Researcher: The target is the YcgL domain-containing protein WN56_02940: MYCAIYRSKKKEGTYLYLAEKDKFDDVPEALMNSFGQPEFAMMINLDKRDKLAVVDINKVKQSLQSDGFFVQLPPPPDAALQAIRNKNEKL

The starting antibody Fv, with each chain numbered sequentially, is: VH: EVQLVESGGGLVQPGRSLRLSCTASGFIFQTFSMDWVRQAPGKGLEWVAEIAIEFDDNHTEYAESVKGRFTISRDDSKSIVYLQMNSLRTEDTALYYCTRQREKRSGGTRAYWMAVWGKGTTVTVSS VL: DIQMTQSPSSVSASVGDRVTITCRASQSINSLLNWYQQKPGKAPKLLIYKASTLHSGVPSRFSGSGSGTDFTLTISSLQPEDFASYFCQQSYSYPYTFGGGTKVEME

Backbone model:
């Protein structure tokens, strides 16, 4: 199983994995709009690897087969900072 | 395995409120729109509400029959979608399904469908 | 709202029969029409999206056709597991309305 990986310049730390290079048909429109213009990073053969550096390779394979794409999201922001922002917005 | 588990149903009197929860697992929750669909006993299916992903500002849409009374929301950190149901009426009596929406662009248009369904939670509004 | 008129409301059939169910939209929905199957006590499950595209794992005896306002679901040779209710749904515009359903039951 081959996989094309794209990075987002607009959403740093966000990567999009596709089963076929340049085939974005299954990616939600709002996600593509937020992702911005995809920057191609690499092709990889998932069958020649036991694991990936950051994401669970089995989840990637499953999502590509079932959904046609996989999204690697950055970790959520610090919860303490988010709580401060929420209080300020209520003022 | 992709799963949707609804909870919070029950028997309530007309005019009361109830909050449904749907817990999702087995997929990247924050990348899919979520819908509620209901089915009155012995009747067909009725689309109720949708909440989009955070990438679309969690945009919401409602059926006219529930607009102003029901509020859909989501908590992406917990992978939960909610349906707050206020001012309940007897015609709101139904089995409420949580669904995961899929979409696909083809020929310049986008098709949408409810790909994954929970088992539903029963709401009965009766005096 | 786009009204979806589904017919017949029920059909009695035998294993091996060809069953045709129709769905009519009150305005053009292009090809943005889905078909779902629902067995008693179970959640609906997708059969067909975009009028004619078979969902993964759905048997080839199911087929869909149509565009604009008139759509059909066909079961070419009914099997015992196909006795169920069937619903069309438009996804052209909110609200995503369903047809009233067709119950396919054993003769």

Modeller: All structures and binding effects here are computed predictions, not measurements.

Researcher: The first trial is VH Q30->L, where the glutamine rests against target L73. How does it change binding?

Modeller: It boosts predicted binding and is kept. Leucine still meets target L73, probably a better match for that nonpolar side chain. The VH G26 backbone also gains a hydrogen bond to target Q62, and VH T31 reaches target F69.

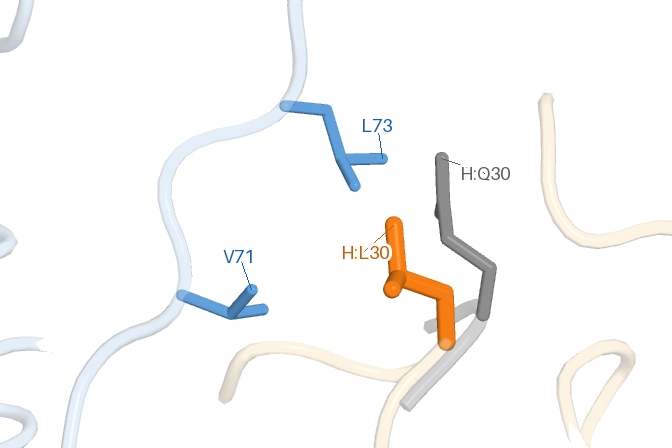
VH Q30->L, with the old side chain gray, the new one orange, and target V71 and L73 blue. Here and below, any dashes link polar atoms that lie close in one sampled model; the description keeps to bonds found in a majority of the models.

Researcher: VH T31 lies against target F69 and V71. Would you label T31->L a gain, a loss or neutral?

Modeller: A large predicted loss. No reliable bound arrangement emerges, so I can only suggest that leucine is too bulky here.

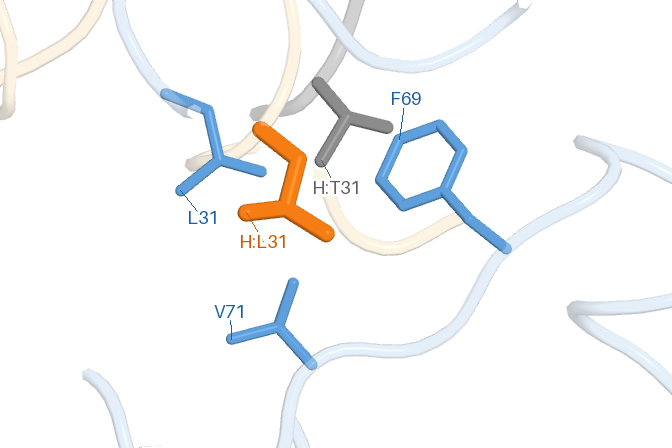
VH T31->L with target L31, F69 and V71.

Researcher: VH R105 shares a backbone-to-backbone hydrogen bond with target D25. Say we introduce R105->L: gain, loss or no real change?

Modeller: A large computed loss, again without a trustworthy placement. Leucine could make the same backbone bond, so that contact doesn't explain it.

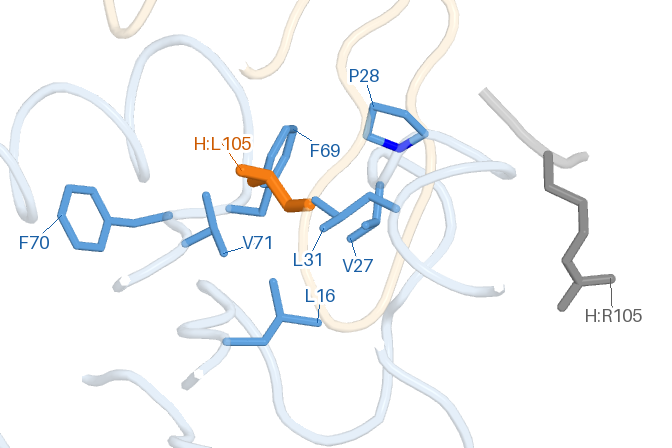
VH R105->L overlaid on the earlier design's pose, with target residues including V27, P28, L31 and F69.

Researcher: VH E103 touches target P28 and hydrogen-bonds to the E29 backbone. Does E103->Q leave affinity intact?

Modeller: No, predicted affinity drops. Glutamine keeps both contacts, while the bond from VH G26 to target Q62 disappears. The charge may matter, but the local contacts don't show why.

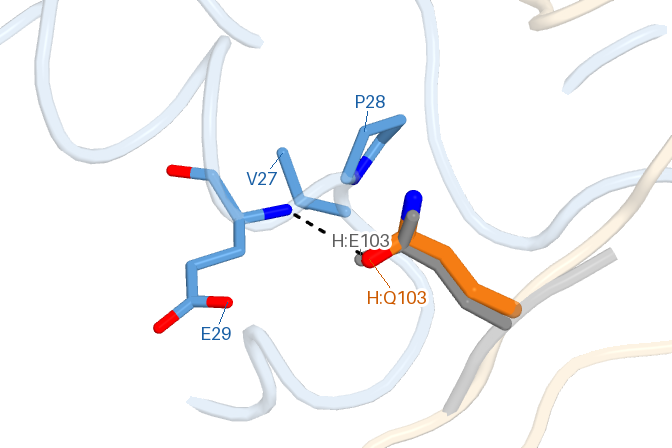
VH E103->Q with target V27, P28 and E29.

Researcher: VH I28, in CDR-H1, leans on target F70. Is I28->Y worse than the best design so far?

Modeller: No, it is predicted to be far better, and it carries forward. Tyrosine keeps target F70, adds V71 and hydrogen-bonds to the V71 backbone, which plausibly anchors the loop. VH F55 also reaches target V71 and L73, while VH F32 loses target F69.

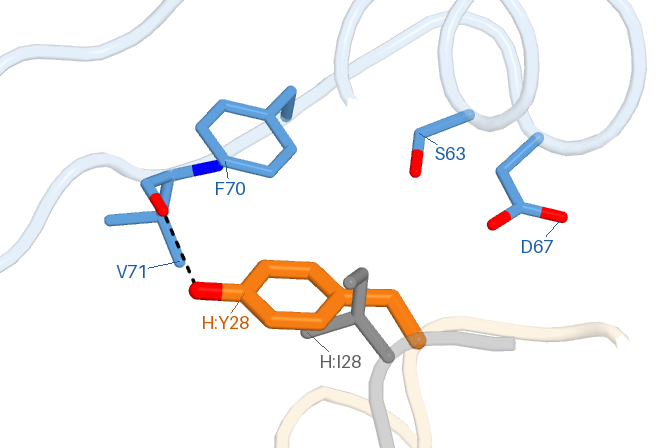
VH I28->Y with target S63, D67, F70 and V71.

Researcher: Next, that tyrosine changes through VH Y28->Q, together with VH R102->K. The arginine forms a salt bridge with target D26 and bonds to the D67 backbone. Does the binder attach better?

Modeller: Yes, it is expected to, and both mutations stay. Glutamine preserves the tyrosine's contacts, including the hydrogen bond. Lysine concentrates on target D26, with packing, a salt bridge and a bond to its backbone. VH T31 gains contact with target L31 and V71, while VH F55 lets go of target V71 and L73. Either mutation, or both, could be responsible.

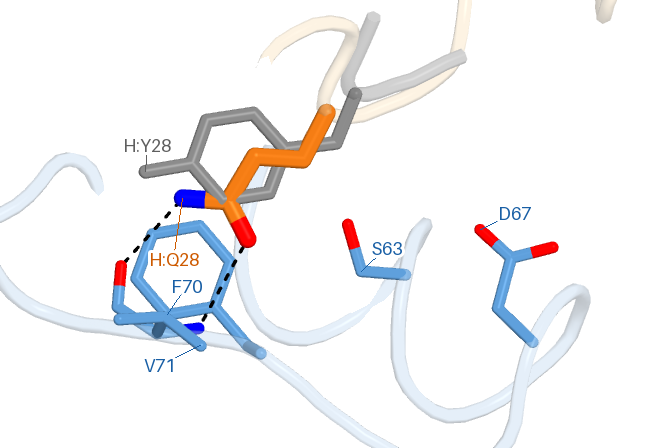
VH Y28->Q with target S63, D67, F70 and V71.

Researcher: VH F32 sits against target D67 and F69, and VH I53 grazes target P28, A30 and L31. What do F32->N and I53->V together do to binding?

Modeller: They sharply erode predicted binding. Asparagine finds no stable partner, and valine only brushes target A30. VH K102 shifts from target D26 toward S66 and D67, and VH T31 loses target L31. Losing the aromatic ring may be costly, but this trial cannot separate the mutations.

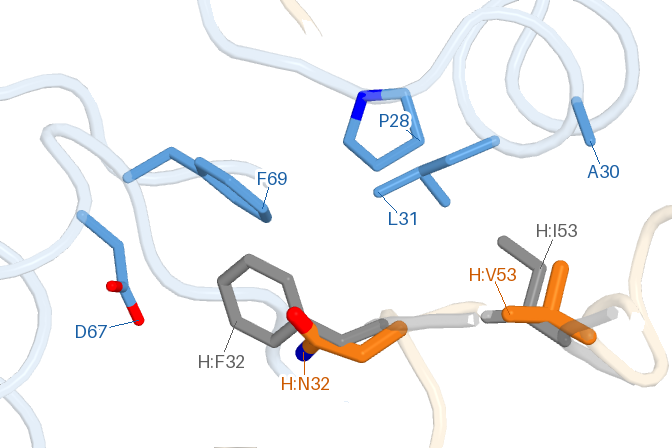
VH F32->N and I53->V with target P28, A30, L31, D67 and F69.

Researcher: VH R110 hydrogen-bonds to the target V27 backbone and touches E29. Is R110->W a gain, a loss or neutral?

Modeller: A modelled loss. Tryptophan covers target V27, P28 and E29, and VH Y112 gains a hydrogen bond to target E29. That apparently cannot replace arginine's bond to the backbone, or its positive charge beside an acidic stretch.

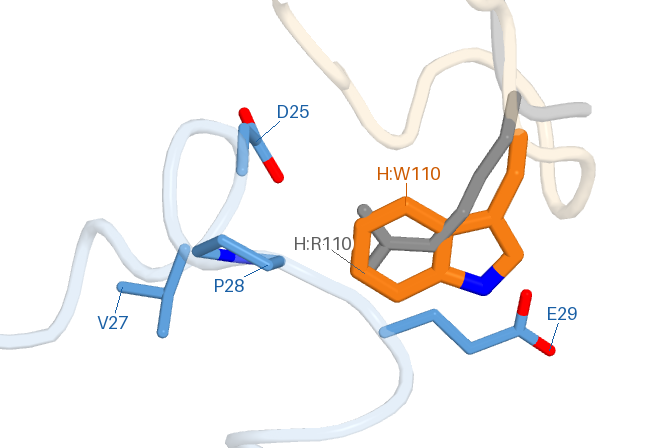
VH R110->W with target D25, V27, P28 and E29.

Researcher: VH K104 contacts target D25 and forms a salt bridge with D26. Suppose we combine K104->R with VH R110->W: gain, loss or no real change?

Modeller: A predicted loss. The new arginine bridges to target D25 and D26 but approaches the positively charged target K23. Tryptophan again lacks the bond to target V27, which may be enough to explain the drop.

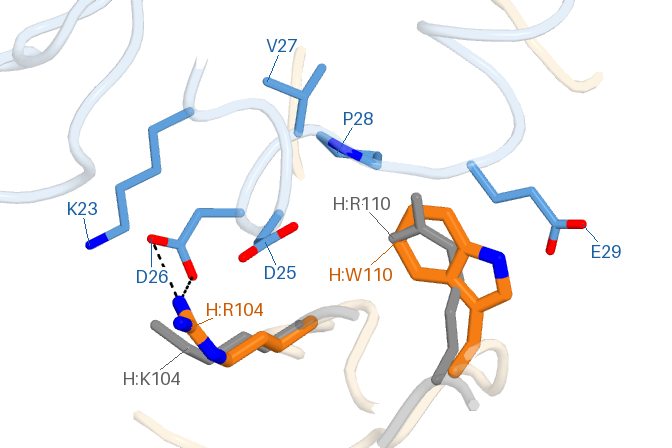
VH K104->R and R110->W with target K23 and D25 through E29.

Researcher: VH Q28 touches target F70 and V71 and bonds to the V71 backbone. Does affinity hold after Q28->V?

Modeller: No, computed affinity falls steeply. Valine retains only target F70, probably because it is short and its side chain cannot hydrogen-bond.

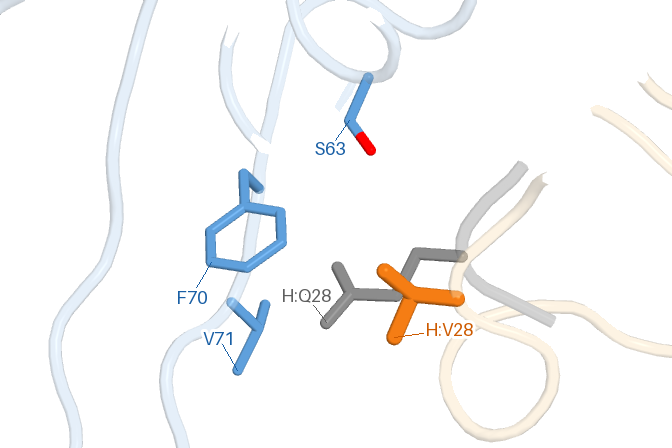
VH Q28->V with target S63, F70 and V71.

Researcher: Is VH Q28->M, replacing the same glutamine, worse than the best design so far?

Modeller: Yes, far worse in the prediction. Methionine reaches target V71 but loses F70 and the hydrogen bond. VH T31 also loses target L31, while VH K102 gains a bond to the target D67 backbone. Length alone seems insufficient: tyrosine and glutamine bond to target V71, whereas isoleucine, valine and methionine don't.

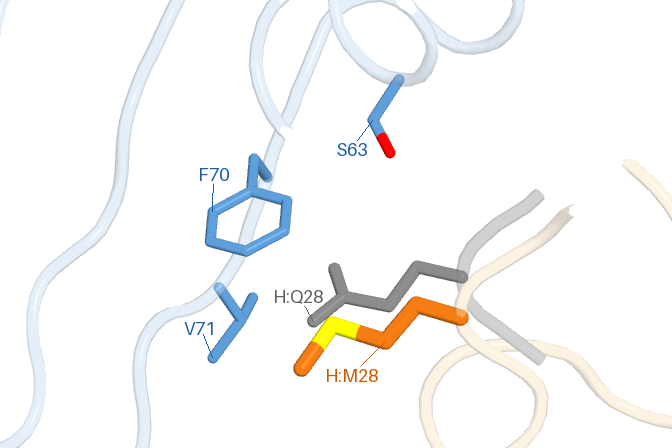
VH Q28->M with target S63, F70 and V71.

Researcher: VH R105->L returns, now with VH Q28 and K102 in place. The arginine's backbone still bonds to target D25. Does this variant attach better?

Modeller: No, it is predicted to attach about as before, so arginine stays. Leucine keeps the backbone bond, which needs no particular side chain. The contrast with the earlier trial suggests that the surrounding sequence matters, though the contacts don't reveal how.

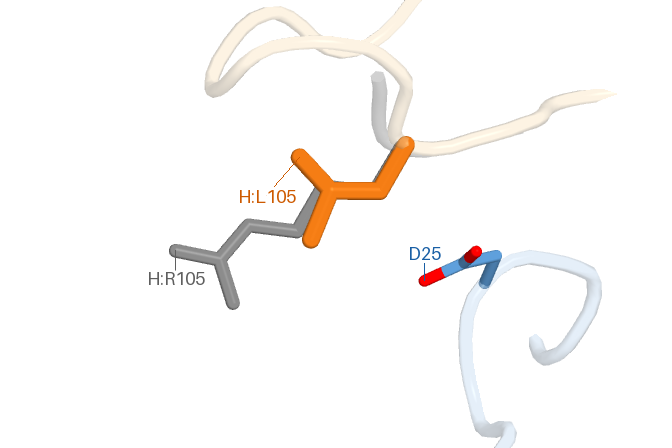
VH R105->L with target D25.

Researcher: How does binding change with VH R105->L and R110->W together, replacing the arginines that bond to the target backbone at D25 and V27?

Modeller: Modelled binding erodes badly. Leucine keeps its backbone bond and nestles against target D25, while tryptophan covers target V27 through E29 without the V27 bond. VH K104 trades packing on target D25 for a salt bridge, and VH Y112 bonds to target E29. The pair fares worse than either mutation alone in this design, perhaps because too much positive charge is removed.

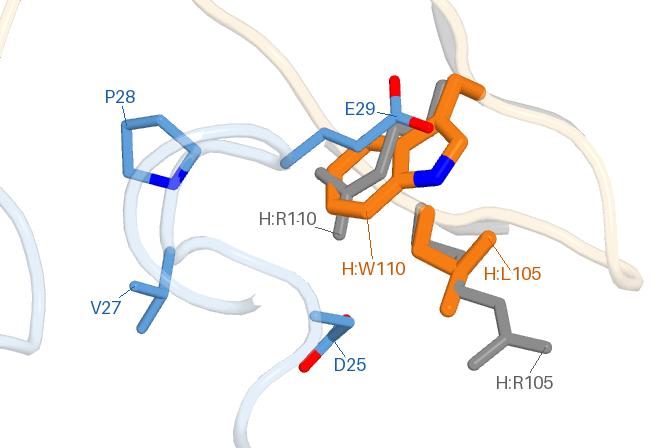
VH R105->L and R110->W with target D25, V27, P28 and E29.

Researcher: How would you label VH K104->R alone, replacing the lysine beside target D25 and D26?

Modeller: Neutral for predicted binding, so lysine stays. Arginine adds a salt bridge to target D25 without evident benefit, suggesting that either positive residue serves.

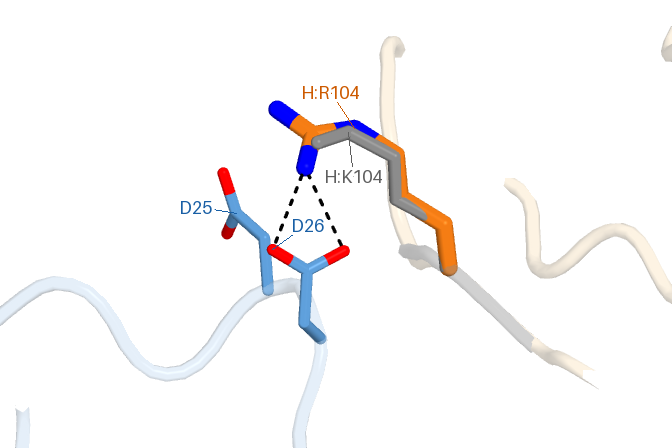
VH K104->R with target D25 and D26.

Researcher: VH D56, in CDR-H2, rests on target A30. Say we make D56->N: gain, loss or no real change?

Modeller: No real change is predicted, and aspartate stays. The similarly shaped asparagine keeps the contact, so the charge seems unimportant.

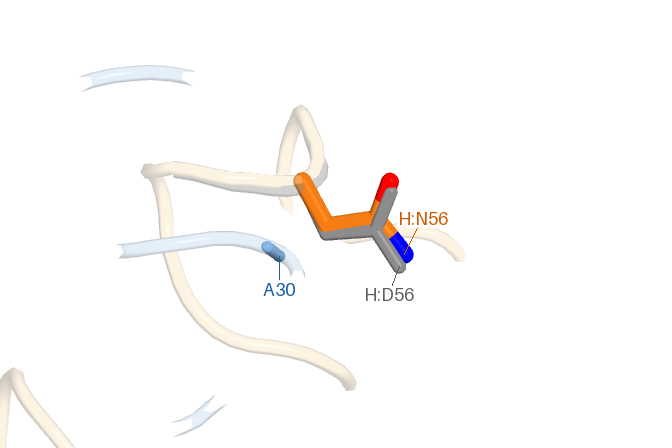
VH D56->N with target A30.

Researcher: VH G26 now only skims target Q62. Does G26->Y leave affinity intact?

Modeller: Yes, expected affinity is about the same, and glycine stays. Tyrosine also just grazes target Q62, so its ring appears to add little.

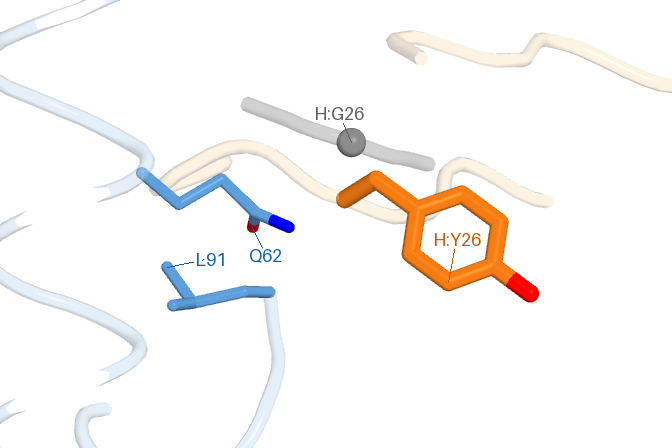
VH G26->Y with target Q62 and L91.

Researcher: VH R100 forms a salt bridge with target D67. Is R100->T worse than the best design so far?

Modeller: Yes, predicted binding is worse. Threonine makes no lasting target contact, and VH K102 loses its packing and salt bridge with target D26. Arginine probably both pairs with target D67 and helps position CDR-H3.

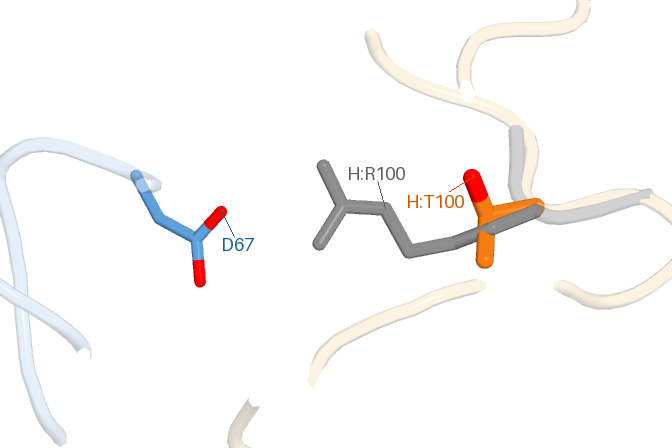
VH R100->T with target D67.

Researcher: Which design is best overall?

Modeller: The one carrying VH I28->Q, Q30->L and R102->K. It is predicted to bind far better than the start, with a confidently modelled interface.

Its sequence is: VH: EVQLVESGGGLVQPGRSLRLSCTASGFQFLTFSMDWVRQAPGKGLEWVAEIAIEFDDNHTEYAESVKGRFTISRDDSKSIVYLQMNSLRTEDTALYYCTRQKEKRSGGTRAYWMAVWGKGTTVTVSS VL: DIQMTQSPSSVSASVGDRVTITCRASQSINSLLNWYQQKPGKAPKLLIYKASTLHSGVPSRFSGSGSGTDFTLTISSLQPEDFASYFCQQSYSYPYTFGGGTKVEME

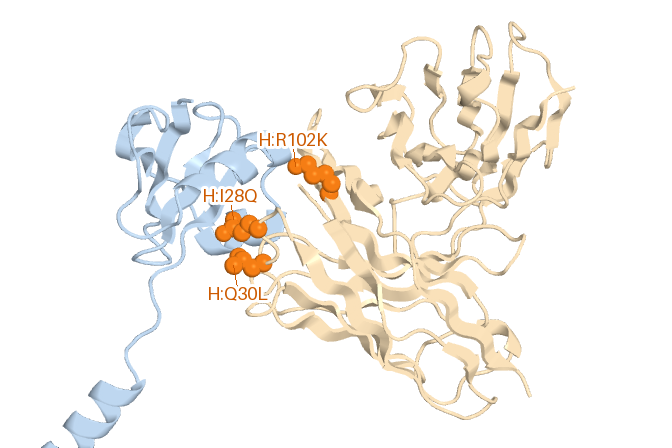
The final complex, with the target pale blue, the binder pale orange and side chains that differ from the start as orange spheres.

Researcher: What does this target want from a binder?

Modeller: The predictions favor an interface carried by VH, with two kinds of chemistry. Against the target's nonpolar L31, F69, F70, V71 and L73, they favor leucine at VH 30, the small VH T31, and keeping aromatic VH F32 and F55, although F55 is never varied. VH 28 does best with a side chain that both packs and hydrogen-bonds to the target V71 backbone, as glutamine and tyrosine do.

Around the target's acidic D25, D26, E29 and D67, they favor a largely positive CDR-H3: VH R100, K102 and R110, with lysine or arginine at 104. VH E103 is the exception, faring better than glutamine. VH 26 and 56 tolerate the mutations tried, while tolerance at VH 105 depends on the rest of the design.

They argue against purely nonpolar side chains at VH 28, leucine at VH 31, shrinking VH 32 and 53 together, and giving up the arginine at VH 100 or 110, even when a replacement touches more of the target.